Substitutions in a minibinder against glutamyl-tRNA amidotransferase

The target is glutamyl-tRNA amidotransferase from Alphaproteobacteria, or possibly one domain of it.

Target sequence: MLLDLIKEDLKIAMKAKDTLTVSTLRMVTSAIKNIEINNRISDGSSPVNESQIIQLISKMIKQRKESADIFRTSDRLDLEKKENEEIKIIQKYMPVQIDDNKINSILDVAIEETGSAQIRDMGKVMAFLKDNYSGQMDFGKVSVMLKDKLKS

Starting binder sequence: SKEKVLEQIKKIEEMLEEVKKGKYEVLLEVIAELMQLIRESFPPEIAAKLSEKLYEIEKMIDGFAIREAEKLIKEVKEIVEQ

Backbone model:
């Protein structure tokens, strides 16, 4: 499971005295623990699922890109570099991105699996994609591609 | 939230006394928690300003400059309380 991999990599980084990786992965495990707490309140002790971890990591990357841009425009290139190094560390846990050719094939399958034929069915298809491919495709881009498919 | 950020700051203040006794690993853990929490709690410009100070605090703790770290965490607290 992805959480177990993250925890194992944290232990390895501690033994190697890789202080940047240790600091970065502690930020990840802390944020995952907060999700665990929220799950207990809502759901009564469900463990964190892989989709939640991927969504968290995607958000953490976005936050660091924002900070990196601020540091770059403030001429703090040392801090921009630190943000980018943190991004590299946490990107390891993102799933492999699906290329556009495979996305088209996946859309055809999703349309068939949901019984979707019209633009009003967009919601059903997008929900199917989010359940099965979270973190592997840009859903803003994919929604445009799906709309084009359902028009034709 | 702002309240959770202030709680973490208070933990760091208390743990700086423990670092004087050589127990700084737990402090670095709490600082990492705060690093992510400020990004979740504040707009990007404020989060970047706080992150800059927290990165400097980490450096000072690594170099056992604990009094300097105490001064900087008070500055972080003041920014958060505004």
């Amino acid at each position: 499971m992805l959480l177990d991999l993250i925890k194992e990599d944290l232990k390895i980084a501690m033994k190697a005295k890789d202080t940047l990786t240790v600091s970065t992965l502690r930020m990840v495990t802390s944020a995952i623990k907060n999700i665990e707490i929220n799950n207990r309140i809502s759901d009564g002790s469900s463990p964190v699922n892989e989709s939640q971890i991927i969504q968290l990591i995607s958000k953490m990357i976005k936050q660091r890109k924002e900070s990196a841009d601020i540091f770059r425009t403030s001429d703090r290139l040392d801090l921009e570099k630190k943000e980018n190094e943190e991004i590299k560390i946490i990107q390891k846990y993102m799933p492999v991105q699906i290329d556009d050719n495979k996305i088209n094939s996946i859309l055809d399958v999703a349309i068939e699996e949901t019984g979707s034929a019209q633009i009003r069915d967009m919601g059903k298809v997008m929900a199917f994609l989010k359940d099965n491919y979270s973190g592997q495709m840009d859903f803003g881009k994919v929604s445009v591609m799906l709309k084009d498919k359902l028009k034709s | 939230s702002k309240e959770k950020v202030l709680e973490q700051i208070k933990k760091i203040e208390e743990m700086l006394e423990e670092v004087k006794k050589g127990k700084y690993e737990v402090l670095l853990e709490v600082i990492a928690e705060l690093m992510q929490l400020i990004r979740e709690s504040f707009p990007p410009e404020i989060a970047a300003k706080l992150s800059e100070k927290l990165y400097e605090i980490e450096k000072m703790i690594d170099g056992f400059a604990i009094r300097e770290a105490e001064k900087l965490i008070k500055e972080v607290k003041e920014i958060v309380e505004q």

All structures and effects on binding described here are computed predictions, not laboratory measurements.

Step 1 takes the starting binder as the parent sequence and changes Glu25 to Ala and Gln36 to Leu, both in helix 2. Glu25 forms a salt bridge with target Arg26, while Gln36 rests against target Met27 and Met60 and hydrogen-bonds to Gln63 and Arg64. The substitutions are predicted to leave a much weaker binder. No reliable bound arrangement emerges, so lost polar pairing is only a plausible cause.

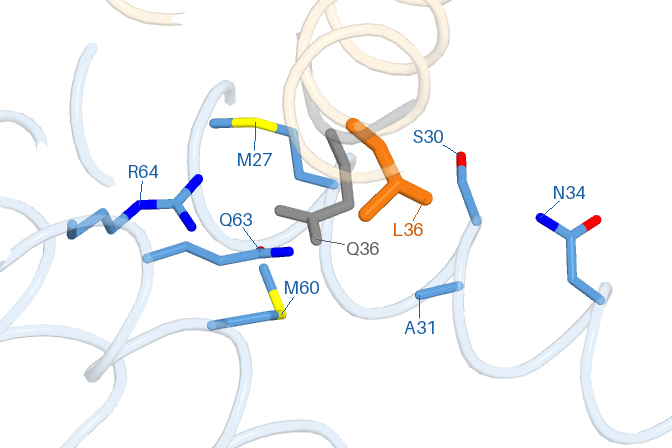
Binder Gln36 to Leu, with the old side chain in gray, the new one in orange, and target residues including Met27, Met60, Gln63 and Arg64 in blue. In every panel, a dashed line is a polar contact in that particular model; the text goes by what most predictions agree on, which may be fewer bonds.

Step 2 changes Gln36 to Tyr and Tyr55 to Glu. Tyr55, in helix 3, lies against target Lys82 and Glu83 and hydrogen-bonds to Glu83 and Glu86. With the parent sequence as the baseline, the pair lowers predicted affinity. The binder shifts, and Tyr36 touches target Ala31, Leu56 and Met60 without the glutamine's hydrogen bonds. Glu55 forms a salt bridge with target Lys82 but approaches the like charge of Glu86. Either change could be responsible.

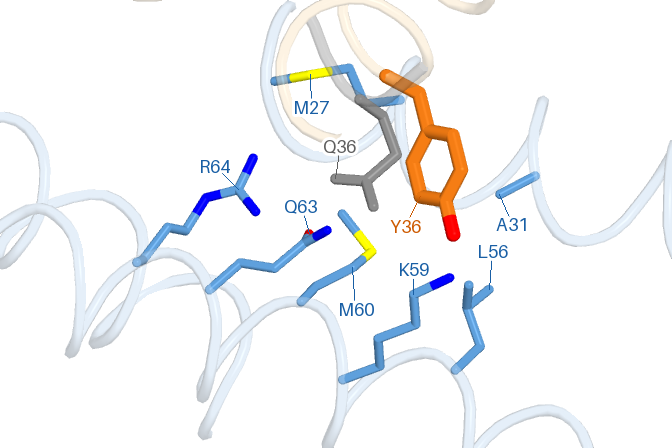
Binder Gln36 to Tyr, with target Met27, Ala31, Leu56, Met60, Gln63 and Arg64.

Step 3 combines Tyr55 to Glu with Glu78 to Gln, at a helix 4 position lacking stable target contact. With these substitutions, the complex is expected to form much less readily. Gln78 stays out of the interface, and Glu55 again sits by target Lys82 and Glu86. The binder shifts, and Arg39 loses its backbone hydrogen bond with target Gln63. A carboxylate probably cannot replace the tyrosine hydroxyl as a donor to the target's acidic side chains.

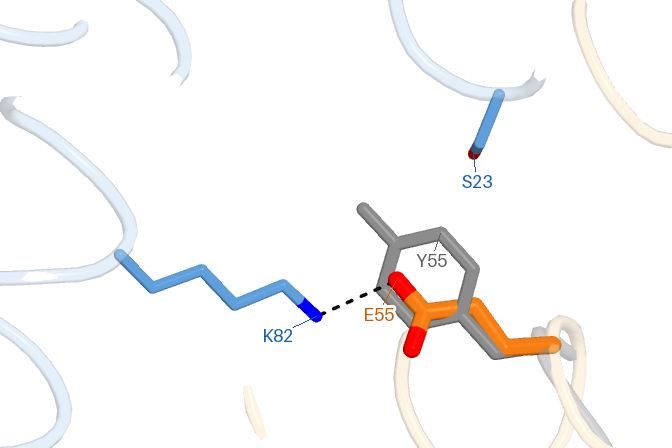
Binder Tyr55 to Glu, with target Ser23 and Lys82 and the parent binder overlaid on the new pose.

Step 4 pairs Tyr55 to Glu with Ile38 to Leu, a helix 2 position that does not steadily touch the target. Set against the parent sequence, the variant is a weaker binder in the prediction. Leu38 gains no contact, and Glu55 pairs with target Lys82 while the hydrogen bonds to Glu83 and Glu86 disappear. The salt bridge appears to be poor compensation.

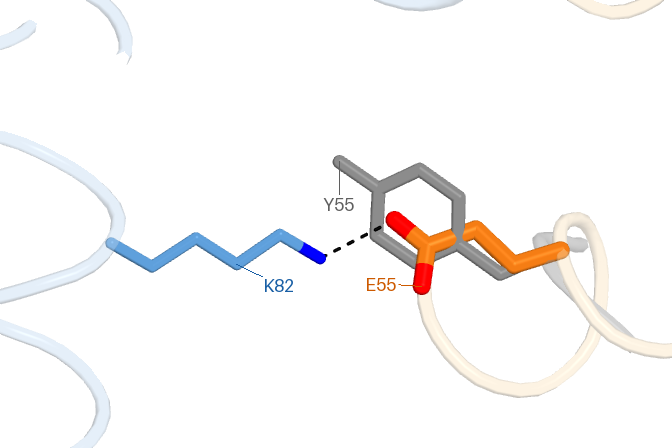
Binder Tyr55 to Glu beside target Lys82, with the parent binder overlaid on the new pose.

Step 5 changes Leu28 to Val and Arg39 to Gln in helix 2. Leu28 only grazes target Arg26. Arg39 lies along target Gln63 and the like-charged Arg64, makes a backbone hydrogen bond with Gln63, and forms salt bridges with Glu83 and Glu86. The substitutions leave a weaker predicted binder. Val28 touches target Ser23, and Gln39 retains its contacts with Gln63 alone. Losing the positive charge opposite the target's glutamates is a likely cause, although Val28 may contribute.

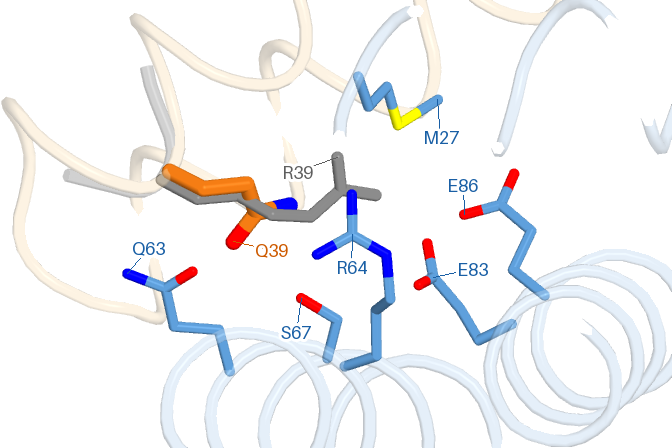
Binder Arg39 to Gln, with target Gln63, Arg64, Glu83 and Glu86.

Step 6 combines Tyr55 to Glu with Ile31 to Phe, at a helix 2 position with no persistent target contact. Relative to the parent sequence, computed affinity falls. Phe31 does not engage the target, Glu55 pairs with target Lys82, and the binder shifts, separating its Met35 from target Met27. Glu55 has now fared poorly with four different partners, which implicates the loss of the tyrosine.

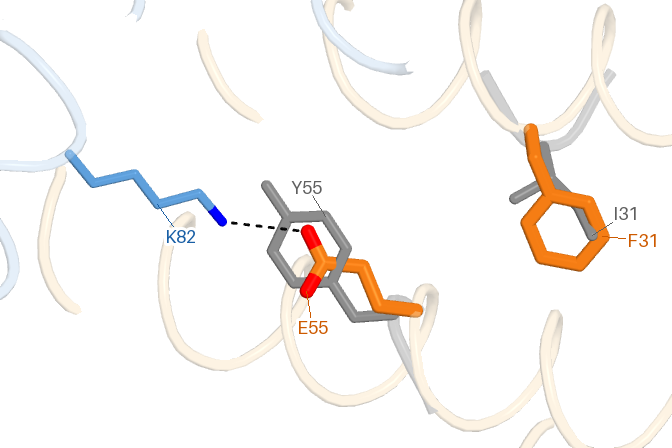
Binder Tyr55 to Glu and Ile31 to Phe, with target Lys82 and the parent binder overlaid on the new pose.

Step 7 changes Arg39 to Tyr and Glu58 to Ala. Glu58, in helix 3, hydrogen-bonds to target Ser23. The resulting complex is predicted to form less readily. Tyr39 preserves the contacts with target Gln63 and Arg64 and hydrogen-bonds to Glu83, whereas Ala58 loses touch with the target. A neutral hydroxyl may be an incomplete substitute for arginine's salt bridges, but the missing Ser23 bond could also matter.

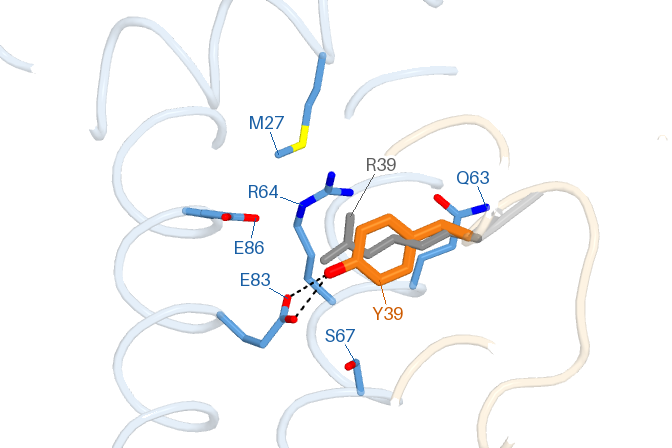
Binder Arg39 to Tyr, with target Gln63, Arg64, Glu83 and Glu86.

Step 8 changes Glu25 to Ile and Glu58 to Ser, replacing the partners of target Arg26 and Ser23, respectively. Compared with the parent sequence, this variant is predicted to be a far weaker binder. It cannot be placed reliably on the target, so there are no new contacts to interpret. The resemblance to step 1 suggests that negative charge at position 25 helps orient the binder.

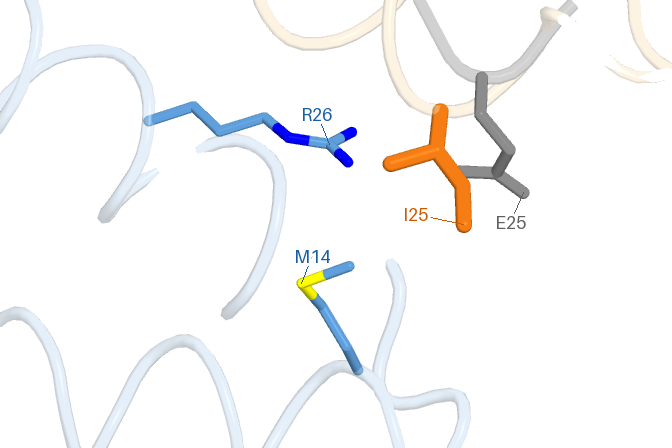
Binder Glu25 to Ile, overlaid on the parent pose, with target Met14 and Arg26.

Step 9 changes Glu52 to Met and Tyr55 to His. Glu52, in helix 3, forms a salt bridge with target Arg76 and rests on Leu79. These substitutions leave a much weaker binder in the prediction. Met52 contacts target Phe71 and Leu79, while His55 touches Leu79 and hydrogen-bonds to Lys82. The shorter ring no longer engages target Glu83 or Glu86, a probable cost, and binder Met35 and Glu58 also lose their contacts.

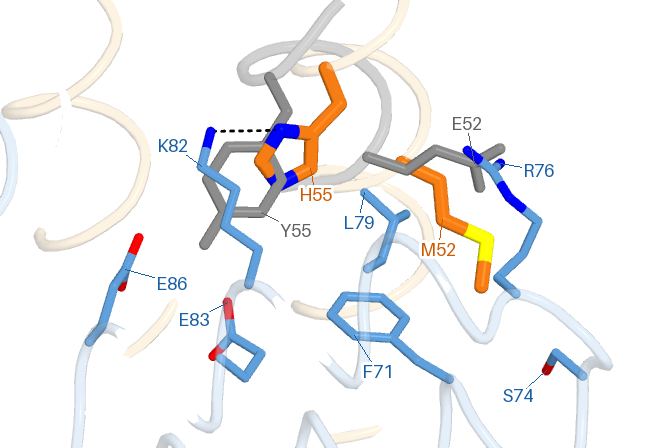
Binder Tyr55 to His and Glu52 to Met, with target Phe71, Arg76, Leu79, Lys82, Glu83 and Glu86.

Step 10 changes Glu52 to Ala, replacing the partner of target Arg76 and Leu79, and Asp62 to Glu, at a helix 3 position without steady contact. With the parent sequence as the baseline, the pair raises predicted affinity. Ala52 sits against target Phe71, Glu62 brushes Thr19, and binder Tyr55 gains packing against target Glu86. A small nonpolar group may suit the phenylalanine ring and let helix 3 settle, though the substitutions are not tested separately. Both are carried into the new parent sequence.

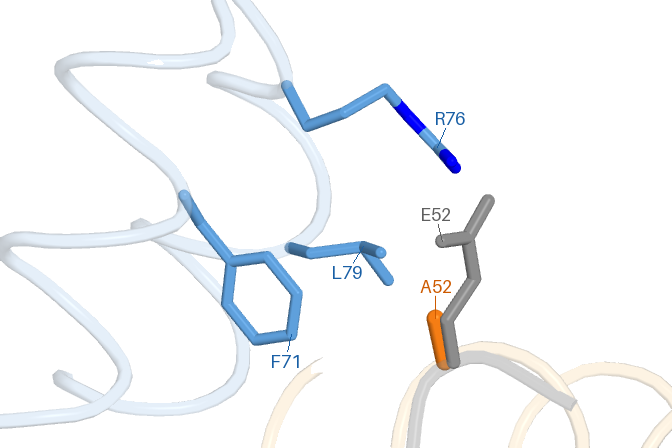
Binder Glu52 to Ala, with target Phe71, Arg76 and Leu79.

Step 11 changes Glu25 to Ser and Arg39 to Leu. Glu25 now only skims target Arg26, while Arg39 still bridges to Glu83 and Glu86. With these substitutions, the complex is expected to form far less readily. The binder adopts a different pose, with Leu39 on target Ser74 and Ser25 out of contact. Leucine offers nothing to the target's carboxylates, consistent with arginine having held the original orientation.

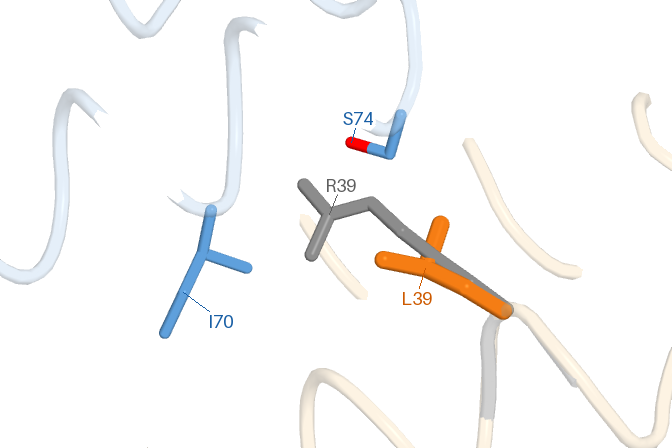
Binder Arg39 to Leu, with target Ile70 and Ser74 and the parent binder overlaid on the new pose.

Step 12 changes Phe42 to Met, in a loop without stable target contact, and Ala52 to Glu, where the alanine touches target Phe71. Set against the parent sequence, the variant is a weaker predicted binder. Glu52 recovers its salt bridge with target Arg76 and its contact with Leu79, and Met42 stays out of the interface. Since Glu62 is retained, this supports a benefit from Ala52, although the loop substitution may carry its own cost.

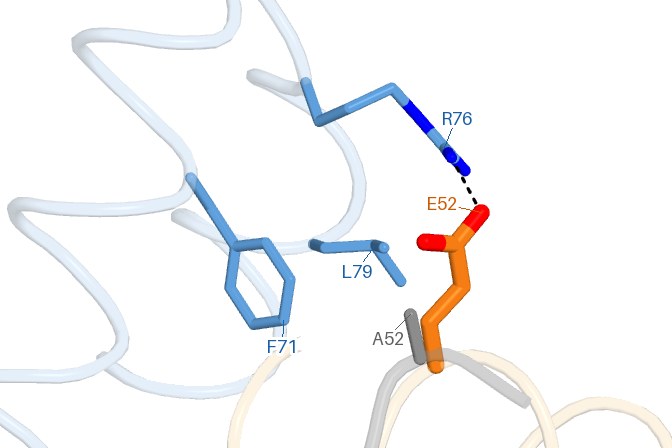
Binder Ala52 to Glu, with target Phe71, Arg76 and Leu79.

Step 13 changes Ala32 to Ser in helix 2 and Glu45 to Lys in helix 3. Ala32 rests on target Arg26, and Glu45 lightly touches Ile70. The substitutions leave a binder predicted to be about equally good, and they are not retained. Ser32 contacts and hydrogen-bonds to target Ser23, while Lys45 remains at the margin of Ile70. One modest contact apparently replaces another, and the charge reversal may be too peripheral to matter.

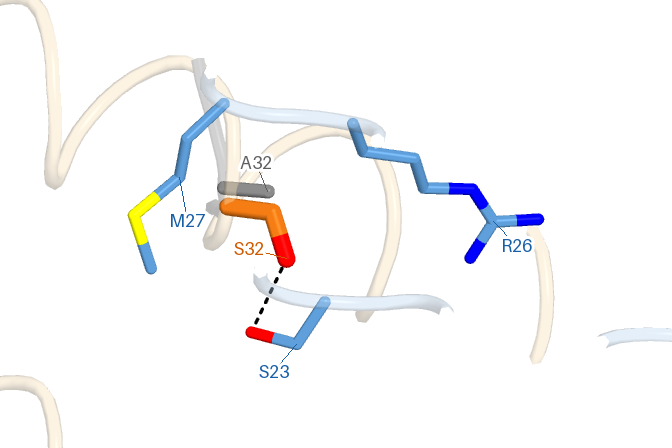
Binder Ala32 to Ser, with target Ser23, Arg26 and Met27.

Step 14 combines Arg39 to Gln with Ala48 to Asn. Ala48, in helix 3, is tucked against target Ile70 and Phe71. Relative to the parent sequence, the pair lowers modelled affinity. The binder docks differently, with Gln39 on target Ser74 and Asn48 against Arg76, where it makes a backbone hydrogen bond. Both the missing arginine salt bridges and a polar group facing a hydrophobic patch could disfavor the original pose.

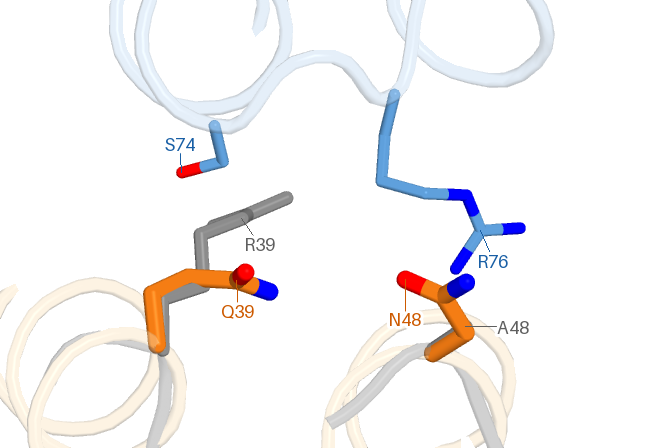
Binder Arg39 to Gln and Ala48 to Asn, with target Ser74 and Arg76 and the parent binder overlaid on the new pose.

Step 15 changes Met35 to His and Tyr55 to Asn. Met35, in helix 2, lies on target Met27, and Tyr55 spans Lys82, Glu83 and Glu86. The altered complex is predicted to form much less readily. His35 still touches target Met27, but Asn55 reaches only Lys82, and binder Glu58 loses its bond to target Ser23. Asparagine is probably too short to do the tyrosine's work, and the more polar His35 may add to the penalty.

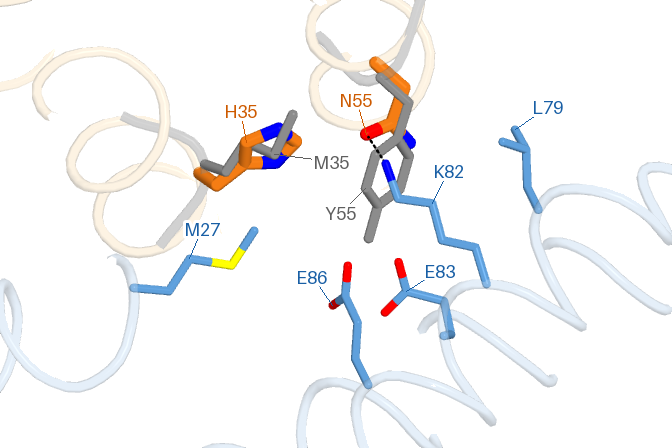
Binder Tyr55 to Asn and Met35 to His, with target Met27, Lys82, Glu83 and Glu86.

Step 16 changes Gln36 to Tyr, replacing the hydrogen-bond partner of target Gln63 and Arg64, and Ala69 to Leu, outside the interface in helix 4. Against the parent sequence, this variant is a weaker binder in the computation. Tyr36 meets target Ala31 and Asn34, and Leu69 makes no steady contact. Binder Glu40 gains a hydrogen bond to target Gln63, but Glu58 loses its bond to Ser23. As in step 2, the bulky ring seems unable to reproduce the glutamine's fit.

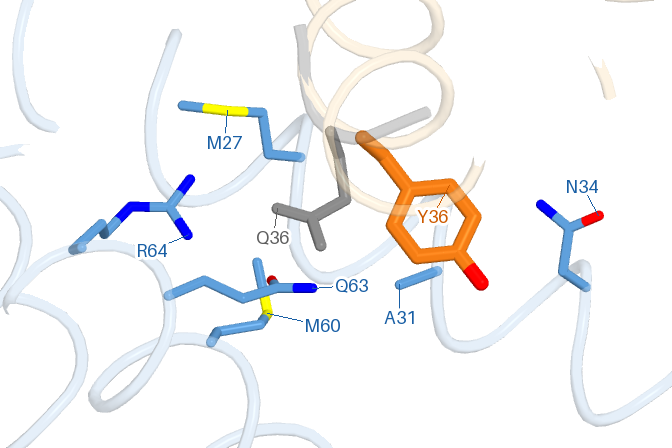
Binder Gln36 to Tyr, with target Met27, Ala31, Asn34, Met60, Gln63 and Arg64.

Step 17 changes Ala48 to Glu and Ala52 to Glu. Both alanines touch target Phe71, and Ala48 also touches Ile70. The substitutions are predicted to leave a far weaker binder. The pose shifts, bringing Glu48 against target Leu79 and into a salt bridge with Lys82, near the like charge of Glu83. Glu52 has no stable partner. The cost of burying charge probably drives this face of helix 3 off the hydrophobic patch.

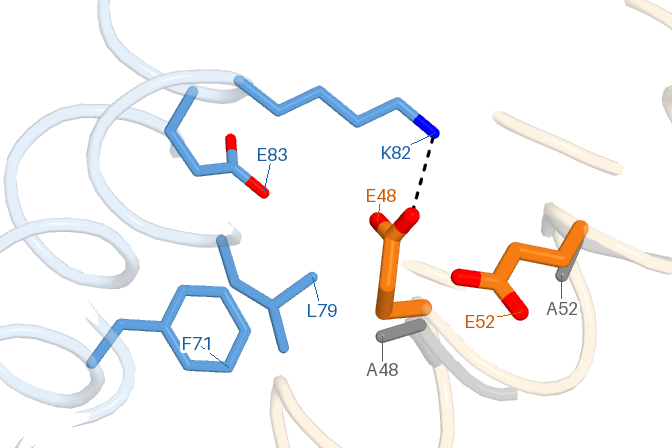
Binder Ala48 to Glu and Ala52 to Glu, with target Phe71, Leu79, Lys82 and Glu83 and the parent binder overlaid on the new pose.

Step 18 changes Lys21 to Pro, in a loop with no steady target contact, and Glu25 to Asp, where the glutamate grazes target Arg26. With the parent sequence as the baseline, the pair raises predicted affinity. Pro21 remains out of contact and Asp25 meets Arg26 only lightly, so the contacts do not explain the gain. Proline might stiffen the loop while aspartate preserves the negative charge. Both substitutions enter the parent sequence.

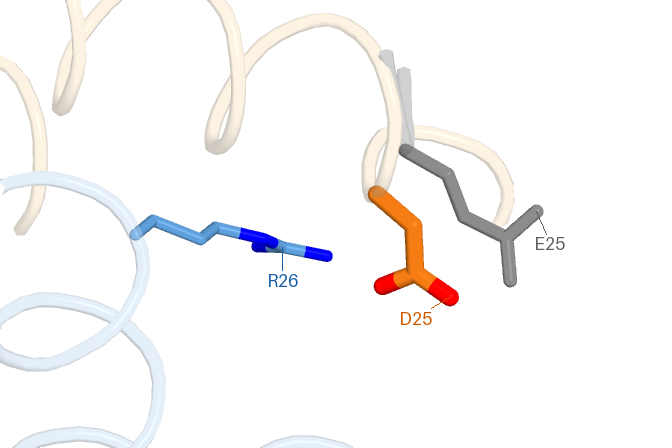
Binder Glu25 to Asp beside target Arg26.

Step 19 changes Met35 to Ile, opposite target Met27, and Ala48 to Leu, opposite Ile70 and Phe71. With these substitutions, the complex is expected to form much less readily. Both positions keep their partners, and Leu48 adds target Ser67. However, binder Gln36 loses its contact with target Met60 and its hydrogen bond to Gln63, and binder Glu45 leaves target Ile70. The larger leucine may wedge the helices apart, or the branched isoleucine may disturb neighboring Gln36.

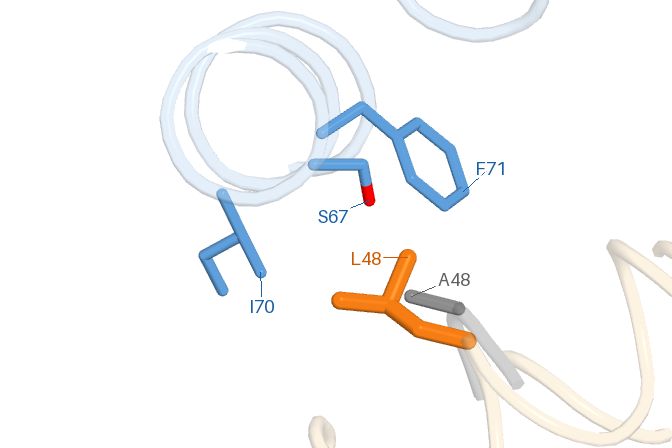
Binder Ala48 to Leu, with target Ser67, Ile70 and Phe71.

The best design overall comes from step 18 and carries Lys21 to Pro, Glu25 to Asp, Glu52 to Ala and Asp62 to Glu. It is predicted to bind far better than the starting binder, and its interface is modelled with confidence.

Final binder sequence: SKEKVLEQIKKIEEMLEEVKPGKYDVLLEVIAELMQLIRESFPPEIAAKLSAKLYEIEKMIEGFAIREAEKLIKEVKEIVEQ

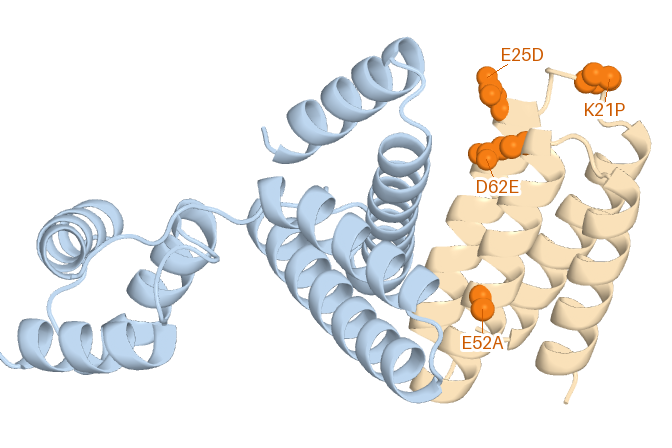
The final complex, with the target in pale blue, the binder in pale orange and the side chains that differ from the start as orange spheres.

The predictions favor a binder that lays helices 2 and 3 against the target's helical surface, though paired substitutions make each position's role an inference. Target Glu83 and Glu86 are best served by a long cation and an aromatic hydrogen-bond donor, binder Arg39 and Tyr55. The slender amide of binder Gln36 suits a site that combines target Met27 and Met60 with polar Gln63 and Arg64. Every variant replacing one of these three binder residues has weaker predicted binding. Small nonpolar residues, Ala48 and Ala52, are favored against the patch formed by target Ile70 and Phe71. In supporting roles, the predictions favor Met35 on target Met27, Glu58 at target Ser23 and an acidic residue at position 25 near target Arg26, while binder positions 32 and 45 appear more tolerant. They disfavor added bulk or polarity at position 48, neutral residues at positions 25 and 39, and salt bridges gained at the expense of the Tyr55 hydrogen bonds or the close fit against target Phe71.